Side-chain changes in a nanobody against a thiamine-binding protein domain

The target was a thiamine-binding protein domain-containing protein from Synergistota.

Target sequence: MRDVEEMTTCQISFLPIESKNYKDDIKRVLSLIEESGLDLRTGDVSTTVKGSRELIWVLIRNIYETMDPGCRFVLDLKISNICGCG

Starting nanobody, numbered sequentially along the chain: QVQLVETGGGLVQAGGSLRLSCAASGRIFSSLNMAWFRQAPGTEREFVALITRKGSTNYADSVKGRFVISRDNDKNMAYLQMNSLKSEDTAIYYCGAALVTSGSGGISPRFVVYWGQGTQVTVSS

Backbone model:
């Protein structure tokens, strides 16, 4: 019997700093989140993802490492173990 | 943590076939894109084939038409069927898993989050 997947919710705000093409930077991060396959809701200033804890940590690492070489940024995260079941 | 274990490597004559298997542990296999890479001595690890979590595939030009990647989400397995093998296919083959792709149908090794230990394929003439 498989363990029930521990569900985690993460609100992600990516804030490029002094970027000449900040919309492209944001679009790149949104593309990474969409490619992850996690359940997501995109808002005006943030994207919320829901899924297994392990995948959310991998996604966060991938965002940081992808953007780090070419972008100065703040990656703002709210991470919760509260289930979105209700 | 996901652990990936490759099997099926070995010695095969040129023109022959070999099937590699990648067994994954854990619950998140169906959420991962699976890929095969290979590395010959003195070279960088190169992309061979990708199968996305939704089942779409892509191949390096050097193997297109000869290799077929597949997956079985119920068994947590990825496979690489290698046909018409050539001496230049000799390498250590690695199974890799990633959450994201590089956008043009492949995966850069730097985006791979889980690697297998590798299995040797040797193609003799």
């Amino acid at each position: 019997m498989r363990d029930v997947e521990e569900m985690t919710t993460c609100q992600i705000s990516f804030l490029p700093i002094e970027s000449k093409n900040y919309k492209d930077d944001i679009k790149r991060v949104l593309s990474l989140i969409e490619e992850s396959g996690l359940d997501l809701r995109t808002g005006d200033v943030s994207t919320t993802v829901k899924g297994s804890r392990e995948l959310i940590w991998v996604l966060i690492r991938n965002i940081y490492e992808t953007m780090d070489p070419g972008c100065r940024f703040v990656l703002d995260l709210k991470i919760s173990n509260i289930c979105g079941c209700g | 943590q996901v652990q990936l274990v490759e099997t099926g490597g070995g010695l095969v004559q040129a023109g022959g076939s070999l099937r590699l298997s990648c067994a994954a542990s854990g619950r998140i296999f169906s959420s991962l894109n699976m890929a095969w890479f290979r590395q010959a001595p003195g070279t960088e690890r190169e992309f061979v084939a990708l199968i996305t979590r939704k089942g779409s595939t892509n191949y390096a030009d050097s193997v297109k038409g000869r290799f077929v990647i597949s997956r079985d989400n119920d068994k947590n397995m990825a496979y690489l069927q290698m046909n018409s093998l050539k001496s230049e296919d000799t390498a250590i083959y690695y199974c890799g898993a990633a959450l994201v792709t590089s956008g043009s149908g492949g995966i850069s090794p730097r985006f791979v989050v889980y690697w297998g230990q590798g299995t040797q394929v040797t193609v003799s003439s």

The structures and binding effects described here were all computed predictions, not measurements.

The first design made the changes Val100His, Ser104Gly and Arg110Lys in CDR3 of the starting nanobody, whose position on the target was uncertain. The modelled interface improved, and this design became the reference. His100 lay against target Leu32, Glu35 and Asn62, hydrogen bonding to the Leu32 backbone and to Asn62. Lys110 made a backbone hydrogen bond to target Arg61, while Gly104 had no lasting contact. Histidine can both pack and hydrogen bond, which plausibly helped, but no change was tested alone.

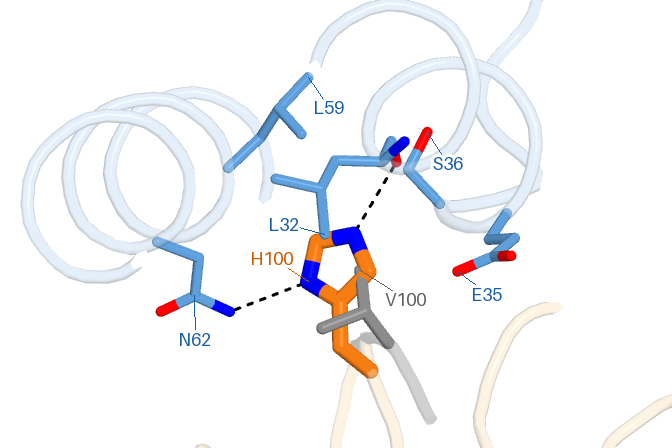
Val100His beside target Leu32, Glu35 and Asn62, with the old side chain gray, the new one orange and target residues blue. These views use one predicted model apiece and draw its polar contacts as dashes; a bond that most other predictions lack is treated as absent in the text.

Tyr114Lys replaced a CDR3 tyrosine that rested on target Glu54 and hydrogen bonded to it. The modelled interface deteriorated sharply, and the change was dropped. The nanobody could no longer be placed reliably. Although lysine complements glutamate in charge, it probably could not replace the rigid ring and well-positioned hydroxyl.

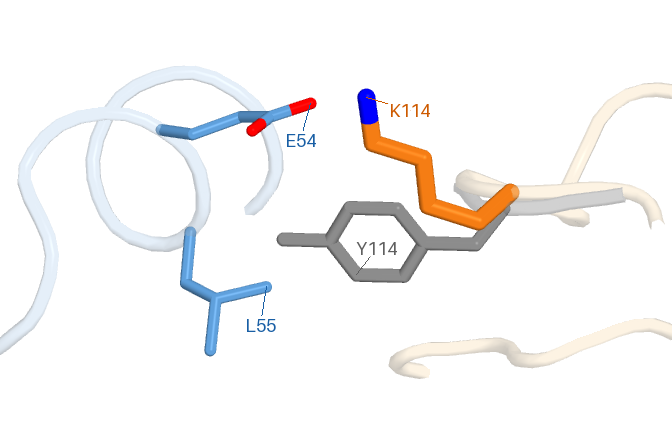
Tyr114Lys overlaid on the earlier pose, near target Glu54 and Leu55.

In CDR2, Arg53 hydrogen bonded to the backbone of target Glu35 and Ser36 and packed against Ser36 and Gly37. With Arg53Met, the nanobody was expected to be a much weaker binder, so arginine stayed. No dependable pose emerged. Methionine is long and flexible too, but cannot donate hydrogen bonds to backbone carbonyls at a helix end.

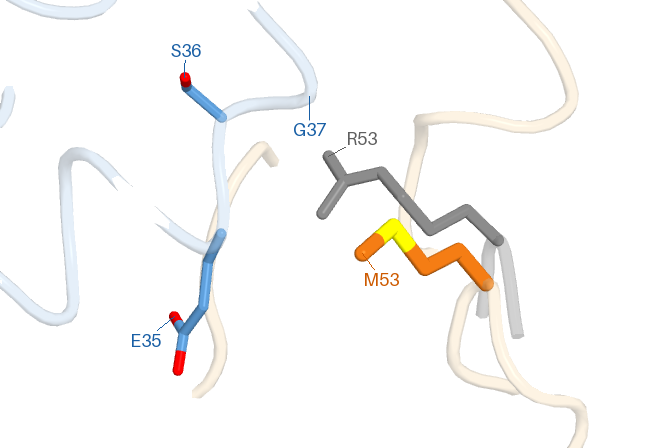
Arg53Met beside target Glu35, Ser36 and Gly37.

Ser31Gly and Leu32Met in CDR1 were combined with Phe111Ala in CDR3. Ser31 had grazed target Ser36 and Gly37, the nanobody's Leu32 had packed on target Leu55, and Phe111 on target Asn62. The modelled interface deteriorated greatly, and all three were discarded. The pose became uncertain, perhaps through lost packing or a looser CDR1.

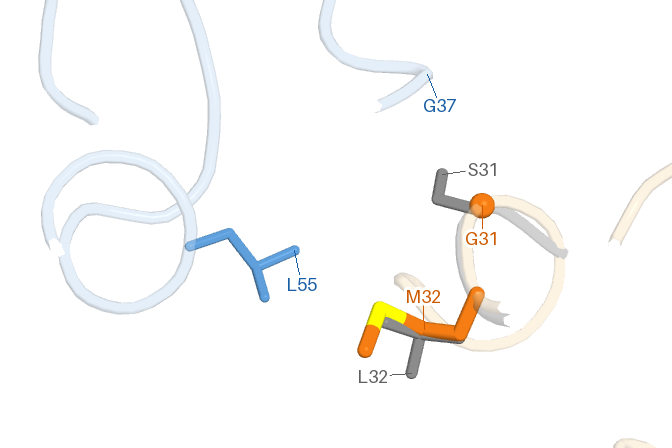
Ser31Gly and Leu32Met overlaid on the earlier pose, near target Gly37 and Leu55.

Arg53Phe put an aromatic ring in place of the arginine that bonded to the target backbone at Glu35 and Ser36. This design was expected to bind far more weakly and was set aside. It had no reliable placement, suggesting that hydrophobic bulk could not substitute for hydrogen bond donors.

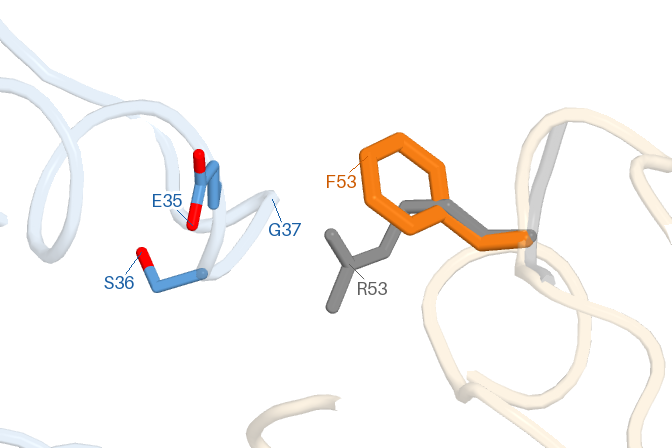
Arg53Phe overlaid on the earlier pose, near target Glu35, Ser36 and Gly37.

The next design joined Arg53Leu to Leu99Gln and Phe111Tyr in CDR3. Arg53 had held the target backbone, Leu99 had nestled against target Ser36, Val58 and Leu59, and Phe111 had covered target Asn62. The modelled interface deteriorated badly, leaving the reference unchanged. The binding position was unresolved. Losing arginine could have been enough, though polar glutamine also seemed ill suited to a largely hydrophobic patch.

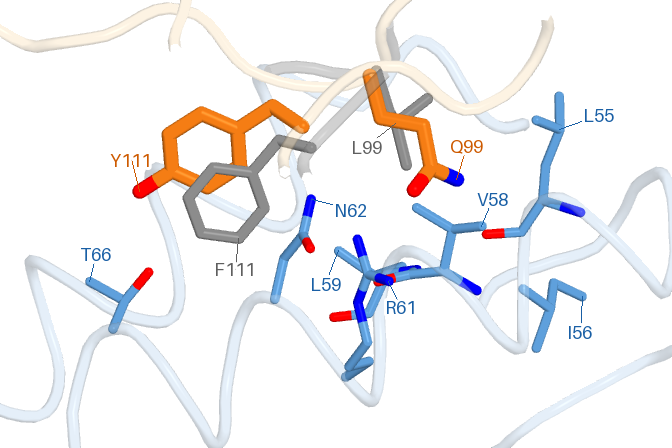
Leu99Gln and Phe111Tyr overlaid on the earlier pose, near target Val58, Leu59 and Asn62.

Ser31Gln lengthened the CDR1 residue that only brushed target Ser36 and Gly37, while Val113Ala shortened a CDR3 residue lying on target Val58. The result was expected to be a stronger binder and became the reference. Gln31 reached target Leu55, and Ala113 still touched Val58. Elsewhere, Phe111 gained contact with target Glu65, and Arg27 lost a salt bridge to target Asp3. Glutamine's reach or alanine's compact fit may have helped.

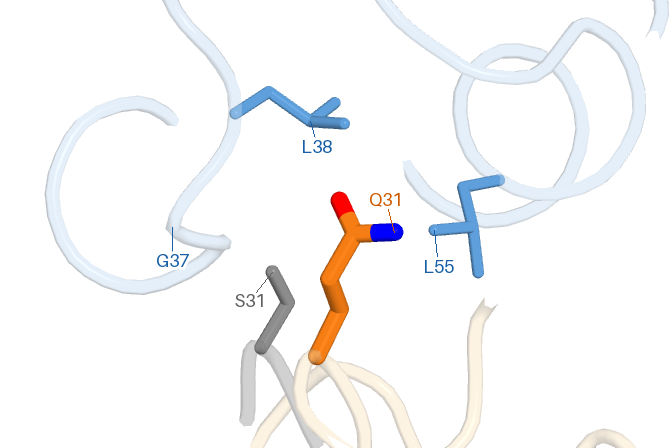
Ser31Gln beside target Gly37, Leu38 and Leu55.

His100Tyr altered the residue that sat among target Leu32, Glu35, Leu59 and Asn62, hydrogen bonding to the Leu32 backbone and Asn62. The modelled interface deteriorated steeply, and histidine was retained. The variant found no convincing pose, probably because a larger ring without histidine's nitrogens could not reproduce that fit and bonding.

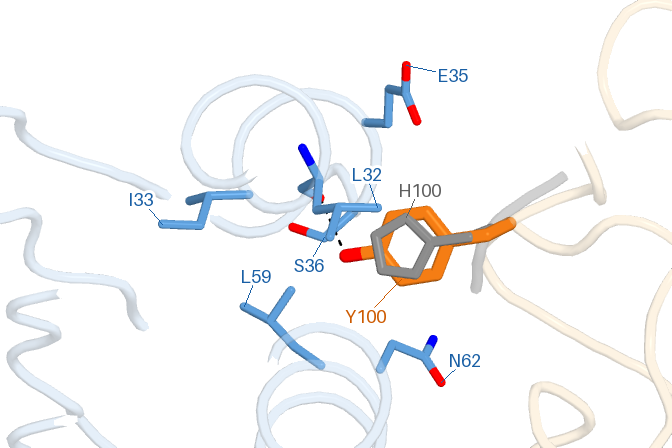
His100Tyr beside target Leu32, Glu35, Leu59 and Asn62.

Leu99Tyr, His100Phe and Lys110Arg came together. Leu99 had packed on target Ser36, Val58 and Leu59, His100 had bonded to target Leu32 and Asn62, and Lys110 had lightly touched target Arg61 and Glu65. A far weaker binder was expected, and none was kept. The placement was again unreliable. Phenylalanine cannot make histidine's hydrogen bonds, and two enlarged neighbours may have crowded the site.

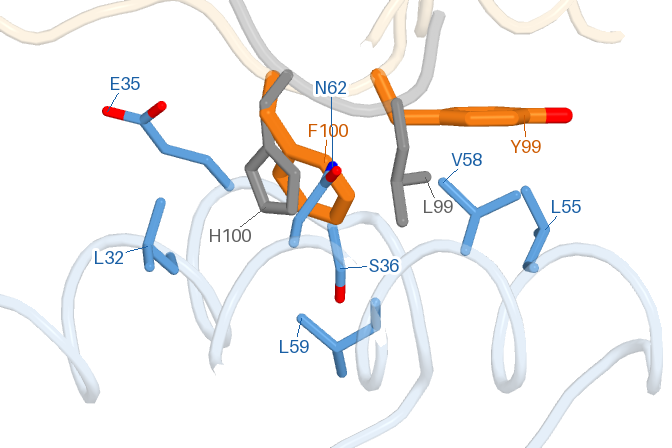
His100Phe and Leu99Tyr beside target Leu32, Ser36, Val58, Leu59 and Asn62.

Asn33His changed a CDR1 residue with no persistent target contact. The modelled interface improved, making this the new reference. His33 made no lasting contact either, so direct interactions did not explain the gain. An effect on loop shape was one possibility.

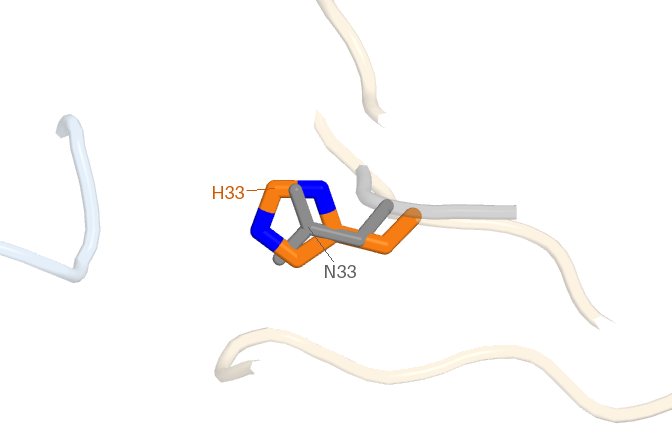
Asn33His, with no target residue near enough to show.

Gly106Ala, Pro109Gln and Phe111Leu all lay in CDR3, and of the old residues only Phe111 consistently touched the target, at Asn62. This design was expected to be a much weaker binder and was not pursued. Its pose was undetermined. Glycine and proline strongly influence backbone geometry, so the loop may have changed shape.

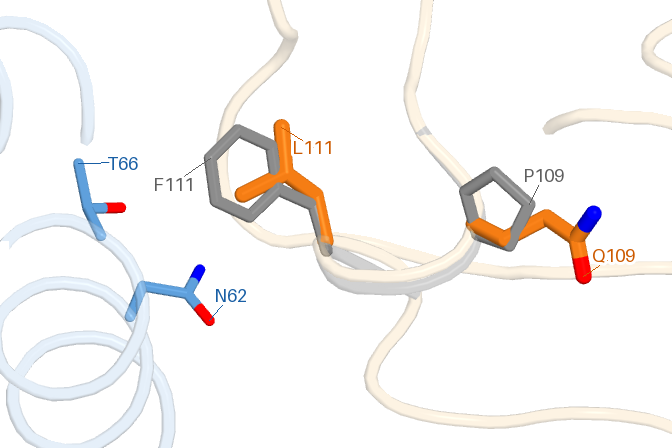
Phe111Leu and Pro109Gln overlaid on the earlier pose, near target Asn62 and Thr66.

Gly106Ala and Phe111Leu were then tried with Ser102Gly, at another CDR3 position without steady contact, Phe111 again being the residue on target Asn62. The modelled interface was essentially unchanged, and the reference stayed. Gly102 and Ala106 formed no stable contacts, and Leu111 only skimmed Asn62. The shared changes were tolerated here, which pointed to Pro109Gln in the preceding loss, unless Gly102 had compensated.

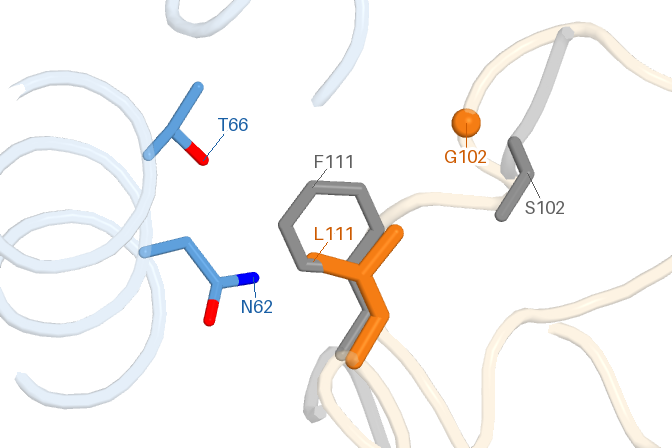
Phe111Leu and Ser102Gly, with target Asn62 and Thr66.

Ala113Asp and Tyr114Trp replaced the residues that packed on target Val58 and hydrogen bonded to target Glu54, respectively. The modelled interface deteriorated severely, and both were rejected. No trustworthy pose remained. Aspartate would have brought a negative charge beside a hydrophobic valine and near Glu54, while tryptophan lacked the tyrosine hydroxyl; either could have mattered.

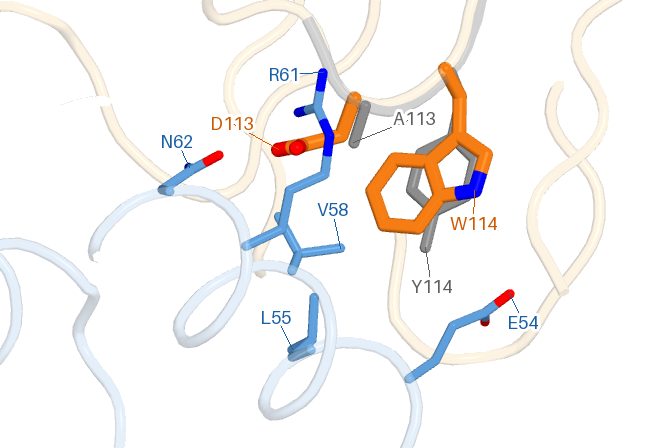
Ala113Asp and Tyr114Trp overlaid on the earlier pose, near target Glu54 and Val58.

Leu99Arg changed the leucine against target Ser36, Val58 and Leu59, and Tyr114Phe changed the partner of target Glu54. The nanobody was expected to bind much more weakly, so the reference held. It could not be positioned with confidence. Burying a charge and deleting a bonding hydroxyl were both plausible causes.

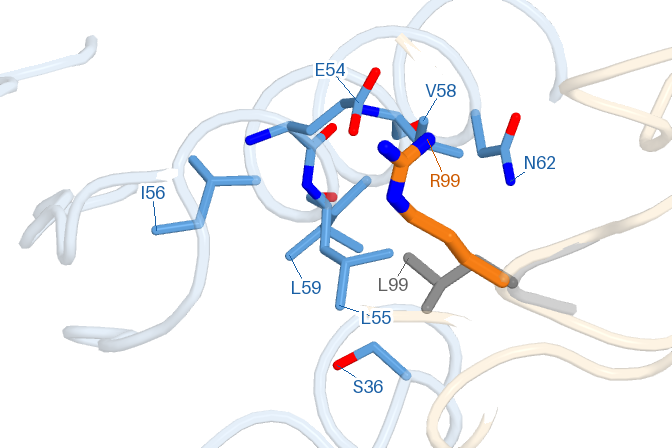
Leu99Arg overlaid on the earlier pose, near target Ser36, Val58 and Leu59.

Ile107Thr made a CDR3 residue without regular target contact smaller and more polar. The modelled interface deteriorated dramatically, and isoleucine stayed. The pose was lost, which the contacts did not explain. Isoleucine may have supported the loop by packing within the nanobody.

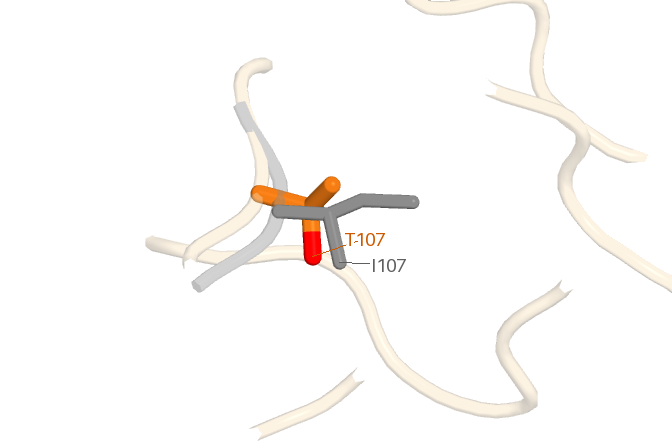
Ile107Thr overlaid on the earlier pose, with no target residue near enough to show.

Ile28Thr and Leu32Ile in CDR1 accompanied Phe111Tyr. Ile28 had rested on target Leu55, the nanobody's Leu32 had just reached it, and Phe111 had lain on target Asn62. This design was expected to be a far weaker binder and was abandoned. Its placement was unclear. Poorer hydrophobic cover of Leu55 was a possible cause, though Phe111Tyr, never tested alone, could also have contributed.

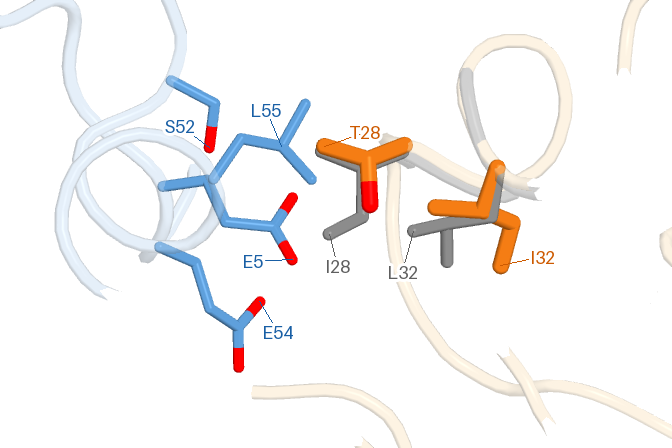
Ile28Thr and Leu32Ile overlaid on the earlier pose, near target Glu54 and Leu55.

The best design overall carried Ser31Gln, Asn33His, Val100His, Ser104Gly, Arg110Lys and Val113Ala. It was expected to be a much stronger binder than the start, although its modelled interface was only moderately certain.

Best sequence: QVQLVETGGGLVQAGGSLRLSCAASGRIFSQLHMAWFRQAPGTEREFVALITRKGSTNYADSVKGRFVISRDNDKNMAYLQMNSLKSEDTAIYYCGAALHTSGGGGISPKFVAYWGQGTQVTVSS

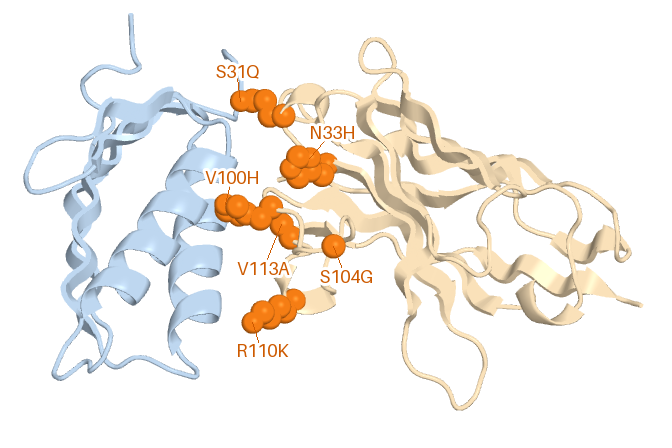
The final complex, with the target pale blue, the nanobody pale orange and side chains differing from the start as orange spheres.

Against this target, the predictions favored hydrophobic packing bordered by precise hydrogen bonds. The clearest preferences were for nanobody His100 between target Leu32 and Asn62, Arg53 at the backbone of target Glu35 and Ser36, and Tyr114 at target Glu54. Evidence from combined changes supported aliphatic Leu99 against target Val58 and Leu59, a small nonpolar residue at 113 on Val58, and Ile28 and Gln31 over target Leu55. Phe111 covered target Asn62, though leucine was tolerated in one combination. The best model also had backbone hydrogen bonds from nanobody Gln1 and Val2 to target Glu54 and from Lys110 to target Arg61, and it again showed the salt bridge between Arg27 and target Asp3.

The predictions disfavored hydrophobic replacements for Arg53, larger rings at 100 and losing tyrosine at 114. More tentatively, they argued against polar, charged or bulky residues at 99 and an acid at 113. Away from the contacts, they favored keeping His33, Ile107 and probably Pro109, perhaps because these shaped the binding loops.